Student: The target is a flagellar protein: MIQLTRFNGAQFYLNATHIETVESTPDTVITLLTGKKHIVKETAEEVIARILRFYQHAFPAFTPPRMPEDDSIE

The starting nanobody, numbered sequentially along its chain, is: EVQLQASGGGLVQAGGSLRLSCAASGRTSSLLVLAWFRQAPGKEREFVTAIIWVGGRTSYTDSVKGRFTISRDNAKNTVYLEMNSLKPEDTAVYYCATTKTLSFRGLAGAENYSYWGQGTQVTVSS

Backbone model:
């Protein structure tokens, strides 16, 4: 789970494994695998950093798949 | 409006090395990932490697693993591809691409990249 902030200041949690894309427009838009979108106050860089840290911290043996199978280097 | 300029291609003998550069200009502040693709004559454009801007996490296709290295220079908005132990099979036009939308499961999909550079020709002779 990663903690994020809505524009109204309310905090919430997302499961990092359910995040499909992070987009940097004027706003940071997170799209889940379900297609649901969240707009958050954090920058896209901060969101991505939290996602990557979550994978390495919470699941050491389940490292983020280093990318899809066609991306299988370190 | 992001513009990419790829350079550094050329003719090299098998076993040789080349360094490609991709310089980004324009509105670069929201770019999240940069990738290299290549297209050999008569083939579809294929993924080679990518680097996630934040943290520098890299990804490589299997056929270049251990031979190619992607890196970046944040101060110059430039990404490099060091190609070593080149093979005739590496002969292709190499394209750099970038996007403001990072897809964690789609880094290898060309359709996920919004901005493309002109290609640079790499030719590896036997």
């Amino acid at each position: 789970m990663i903690q994020l902030t809505r524009f109204n200041g309310a905090q919430f949690y997302l499961n990092a494994t359910h995040i499909e894309t992070v987009e940097s427009t004027p706003d940071t838009v997170i799209t889940l695998l379900t297609g649901k979108k969240h707009i958050v106050k954090e920058t896209a860089e901060e969101v991505i950093a939290r996602i990557l840290r979550f994978y390495q911290h919470a699941f050491p043996a389940f490292t983020p798949p280093r990318m899809p199978e066609d991306d299988s280097i370190e | 409006e992001v513009q990419l300029q790829a350079s550094g291609g050329g003719l090299v003998q098998a076993g040789g090395s080349l360094r490609l550069s991709c310089a980004a200009s324009g509105r670069t502040s929201s770019l999240l990932v940069l990738a290299w693709f290549r297209q050999a004559p008569g083939k579809e454009r294929e993924f080679v490697t990518a680097i996630i801007w934040v943290g520098g996490r890299t990804s490589y296709t299997d056929s270049v693993k251990g031979r190619f290295t992607i890196s970046r220079d944040n101060a110059k908005n430039t990404v490099y591809l060091e190609m070593n132990s080149l093979k005739p099979e590496d002969t292709a036009v190499y394209y750099c691409a970038t996007t403001k939308t990072l897809s964690f499961r789609g880094l290898a999909g060309a359709e996920n990249y919004s901005y493309w550079g002109q290609g640079t020709q790499v030719t590896v002779s036997s």

Tutor: All structures and outcomes here are computed predictions about the binding interface, with nothing measured.

Student: Is R105D, in the binder's CDR3, predicted to damage the interface?

Tutor: Yes, predicted binding suffers. R105 only grazes the target's E20 and L33, while aspartate makes no lasting contact and the binder shifts. Repulsion from E20 may contribute. The starting design remains the parent.

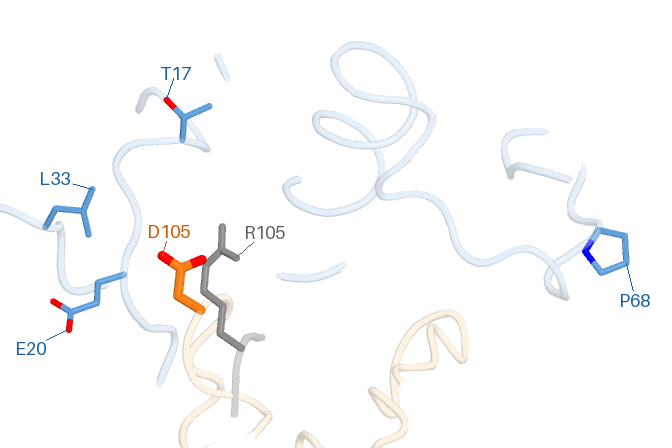
R105D near target T17, E20, L33 and P68, with the old side chain gray, the new one orange and target residues blue. Each close-up shows one of several predicted models, with close polar atoms joined by dashes; the discussion ignores those that don't recur across predictions.

Student: Following A108F, also in CDR3, how does the binder compare with the parent?

Tutor: It is predicted to bind worse. A108 has no steady contact, and with phenylalanine the binder cannot be placed reliably, so the cause is unclear.

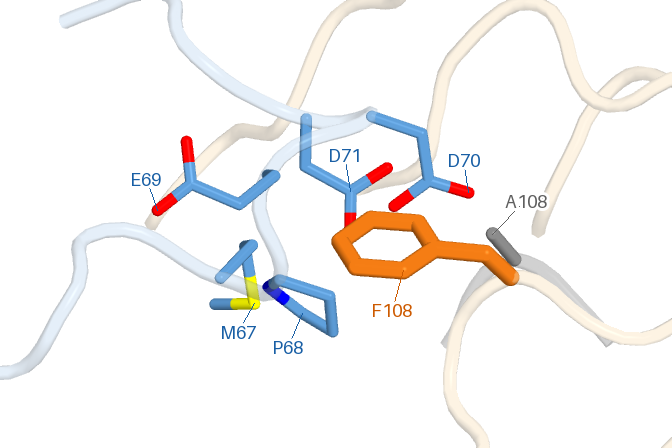
A108F, laid onto the parent's pose, near target M67, P68 and E69.

Student: With S103G, in the same loop, is predicted binding weaker or stronger?

Tutor: Much weaker in the prediction, and the binder's placement is uncertain. S103 merely brushes the target's E20 and T21, but its neighbors L102 and F104 make backbone hydrogen bonds to the target's V22 and E20. Flexible glycine may unsettle that pairing.

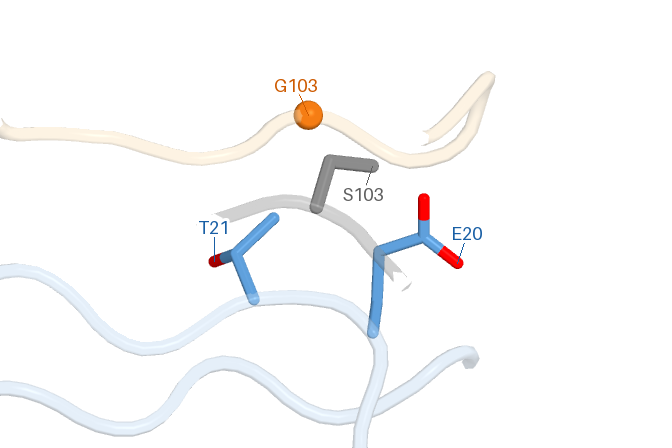
S103G, laid onto the parent's pose, beside target E20 and T21.

Student: Is the R105Y variant expected to hold the target more tightly?

Tutor: The prediction says yes. Where arginine made glancing contact, tyrosine hydrogen-bonds to the target's T17 backbone and rests against L33 and the P65 to P68 loop. A ring with a polar tip seems to suit this spot. The binder also shifts, bringing its I52 and R57 against the target. This becomes the parent.

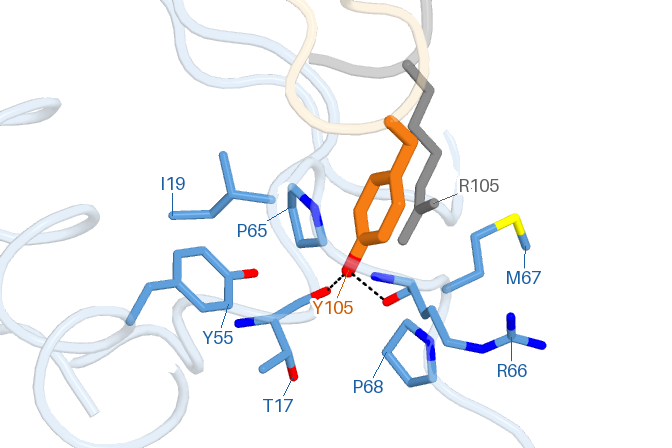
R105Y among target T17, Y55 and P65 to P68.

Student: Do S30A in CDR1 and R57K in CDR2 together harm the interface?

Tutor: No, predicted binding holds about level, so the parent stays. Alanine skims the target's S24 as serine does. Lysine gives up arginine's contact with target L52 and hydrogen bond to Q56, and only grazes F62, suggesting those contacts are dispensable.

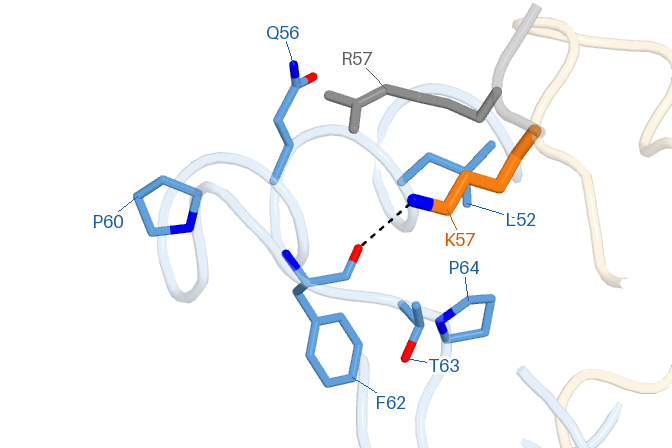
R57K near target L52, Q56 and F62.

Student: How does R57T alone compare?

Tutor: Comparably, in the prediction. Threonine keeps just a faint touch on the target's L52, losing Q56 and F62, so the long cationic side chain again seems unnecessary. The parent is unchanged.

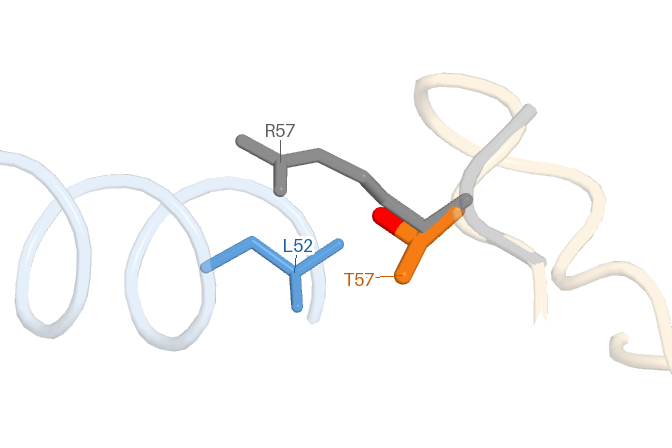
R57T beside target L52, with the parent laid onto the new pose.

Student: Would Y105V make predicted binding weaker or stronger?

Tutor: Far weaker, by prediction. Valine only brushes the target's E20, losing the T17 hydrogen bond and the contacts with L33 and the loop, and the binder moves. Hydrophobicity without tyrosine's reach and hydroxyl appears insufficient.

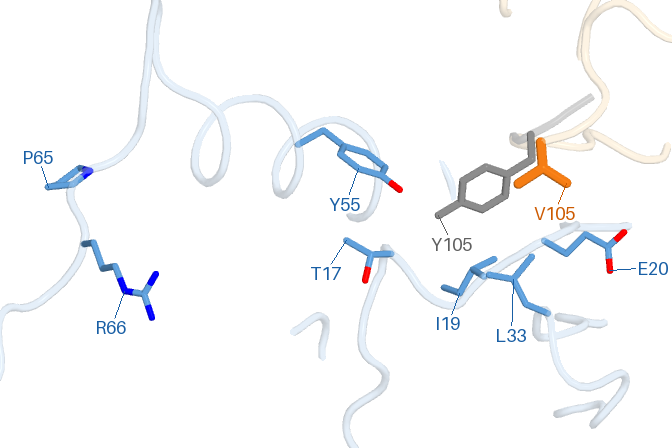
Y105V near target T17, E20, L33 and P65.

Student: Does K100R, in CDR3, tighten the modelled grip?

Tutor: Seemingly yes: predicted binding improves, making this the parent. Both residues form the same backbone hydrogen bond with the target's S24, and a few contacts elsewhere disappear, so the contacts don't explain the gain.

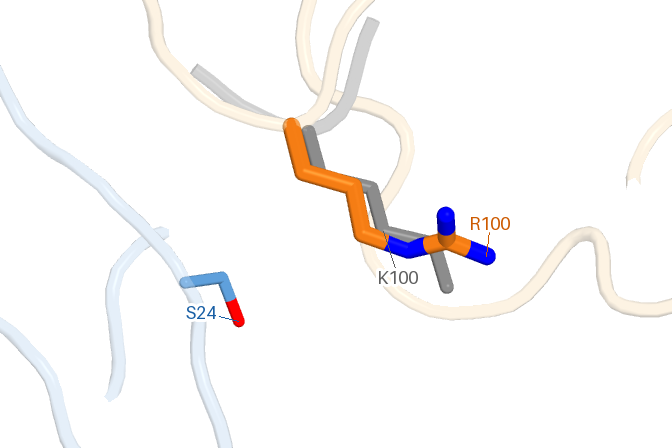
K100R beside target S24.

Student: Does V54N, in CDR2, hurt the interface?

Tutor: Yes, predicted binding suffers badly. Valine lies against the target's helix at E45 and A49. Asparagine gains a hydrogen bond to the E45 backbone but loses A49, and the shifted binder's I52 leaves target L52. Nonpolar packing seems to matter more here than that bond.

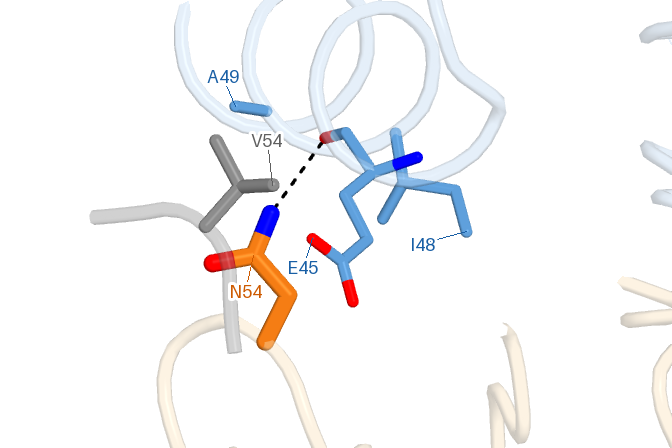
V54N against target E45, I48 and A49.

Student: Where do S30H and, in CDR3, T99S leave the binder?

Tutor: Ahead of the parent in predicted binding, so both carry forward. S30 hydrogen-bonds to the target's S24, whereas histidine leans on S24 and bonds to E45, which binder L32 now also contacts. Position 99 makes no steady contact either way. Histidine is the plausible contributor, but the pair isn't separated.

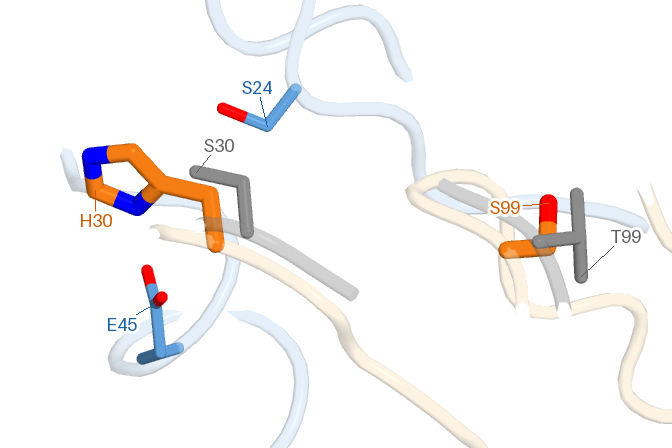
S30H and T99S, with target S24 and E45.

Student: Would R57V, with L107I and N112S in CDR3, weaken or strengthen predicted binding?

Tutor: Probably neither; the predictions are roughly equal, and the parent stays. Valine keeps arginine's contact with the target's L52 but drops F62. Positions 107 and 112 have no steady contact before or after.

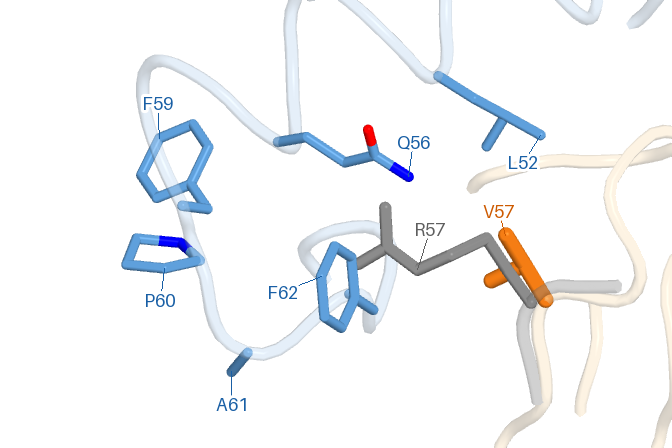
R57V near target L52 and F62.

Student: Are H30S, R100P and L102Y expected to give a tighter hold?

Tutor: No, the modelled grip loosens greatly. Serine loses histidine's bond to the target's E45. P100 and Y102 keep the backbone bonds to target S24 and V22, and Y102 still meets I48, yet the binder shifts. Proline's rigidity or tyrosine's bulk could be responsible, but no substitution is isolated.

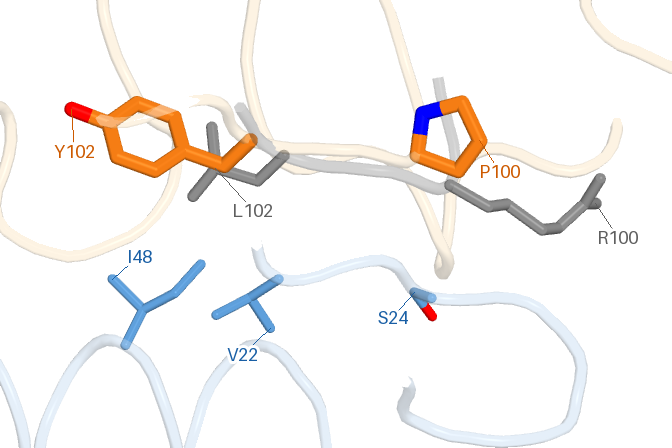
L102Y and R100P near target V22, S24 and I48.

Student: Do L102F, F104L and Y105R damage the interface?

Tutor: Yes, severely, according to the prediction. F102 retains leucine's contacts. L104 meets only the target's Y55, losing phenylalanine's backbone bond to E20 and its place among I19, I48 and I51. R105 keeps the bond to target T17 but loses L33 and Y55. Removing both rings probably costs nonpolar packing, though their shares are unknown.

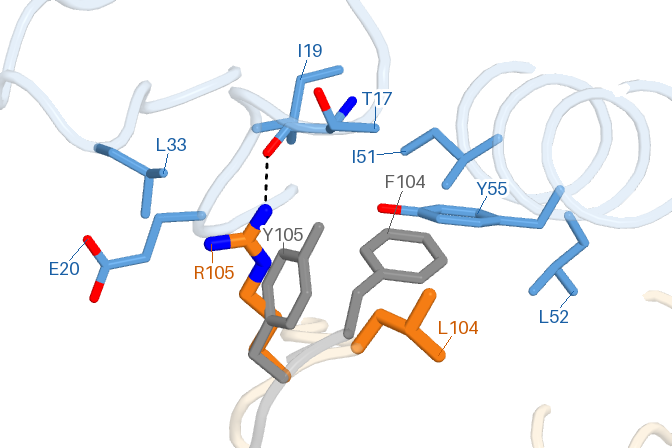
F104L and Y105R near target T17, I19, L33, I51 and Y55.

Student: How does the binder compare after L32I in CDR1, R100K and Y105Q?

Tutor: Its predicted binding is far worse. Isoleucine keeps the target's I48 but loses A44 and E45, while K100 preserves the S24 backbone bond. Glutamine only skims target T17, E20 and L33, without tyrosine's hydrogen bonds. All three may contribute.

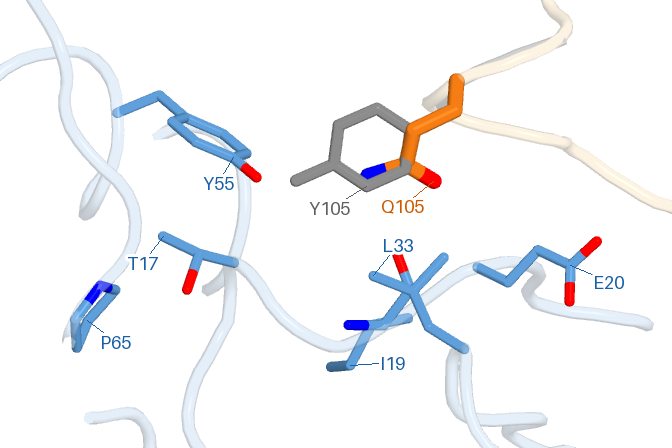
Y105Q near target T17, E20, L33 and Y55.

Student: With R57V, S103N and L107I together, is computed binding weaker or stronger?

Tutor: Stronger in the prediction, and this becomes the parent. Asparagine settles against the target's T21, which serine only brushes. V57 keeps target L52, and I107 makes no steady contact. Since R57V and L107I leave predicted binding level in the trial with N112S, S103N is the likeliest cause, though it is never tried alone.

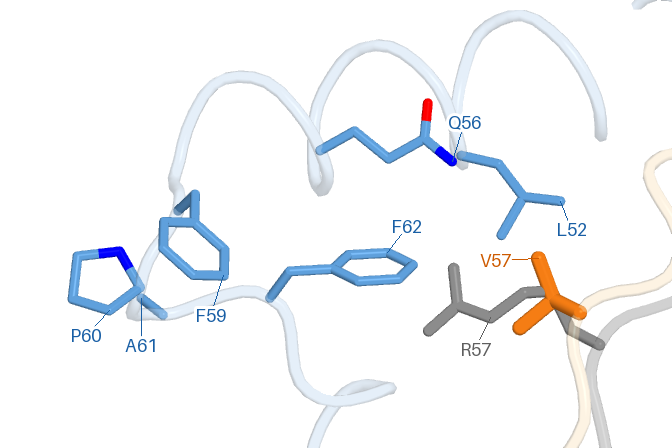
R57V near target L52, Q56 and F62.

Student: Is the binder predicted to hold more tightly with I52L in CDR2, N103S and Y105R?

Tutor: No, its predicted hold is much looser, and it shifts. Leucine weakens the contact with the target's L52, and serine does likewise at T21. Arginine retains target L33 but loses the T17 bond, E20 and P65. That fits the other losses on replacing tyrosine, without singling it out.

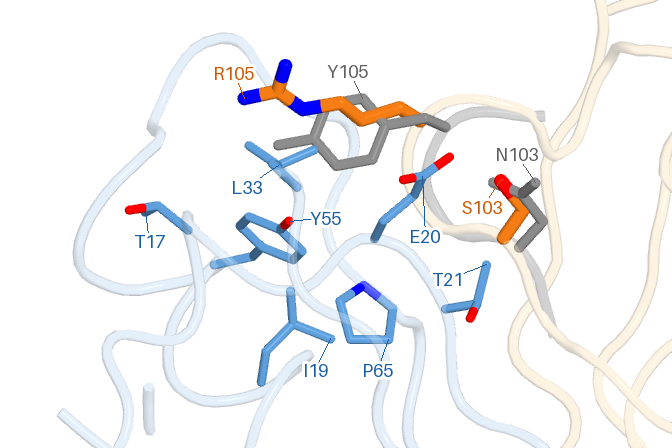
Y105R and N103S near target T17, E20, T21, L33 and P65.

Student: Do S59A in CDR2 and I107Q harm the interface?

Tutor: Yes, binding is expected to suffer. Both positions gain contacts, A59 with the target's F62 and Q107 with its F59 and F62. But the binder shifts, and its H30 and L32 lose target E45, which may outweigh those additions.

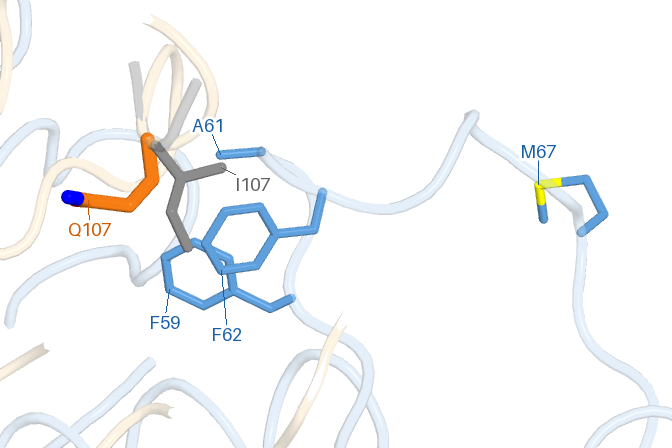
I107Q near target F59, F62 and M67.

Student: And how does I107D compare?

Tutor: It is predicted to bind worse. Neither residue has a steady target contact, so the contacts offer no explanation.

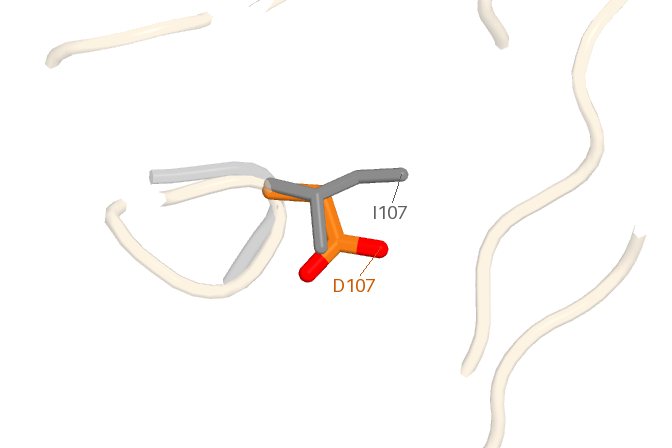
I107D, with the parent laid onto the new pose and no target residue close enough to draw.

Student: Which design is best overall?

Tutor: The one carrying S30H, R57V, T99S, K100R, S103N, R105Y and L107I. It is predicted, with a confident interface, to bind far better than the start: EVQLQASGGGLVQAGGSLRLSCAASGRTSHLLVLAWFRQAPGKEREFVTAIIWVGGVTSYTDSVKGRFTISRDNAKNTVYLEMNSLKPEDTAVYYCATSRTLNFYGIAGAENYSYWGQGTQVTVSS

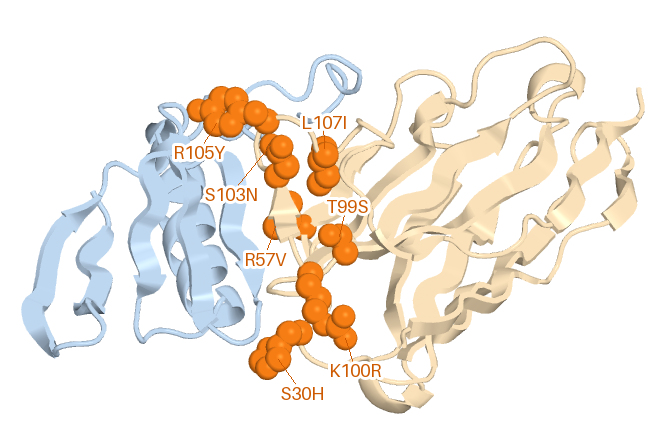
The final complex, with the target pale blue, the binder pale orange and side chains that differ from the start as orange spheres.

Student: What does this target want from a binder?

Tutor: The predictions favor a CDR3 whose backbone at 100, 102 and 104 pairs with the target's strand at S24, V22 and E20, with arginine at 100 and probably asparagine at 103. They most clearly favor tyrosine at 105, bonding to the target's T17 backbone and covering L33.

The target's helix from A44 to L52 appears to want nonpolar partners, here the binder's L32, I52, V54, L102 and F104, with H30 reaching target E45. Position 57 tolerates varied side chains.

The predictions argue against replacing Y105, and against asparagine at 54, glycine at 103, aspartate at 107 and phenylalanine at 108. An added contact or hydrogen bond need not help when existing packing is lost.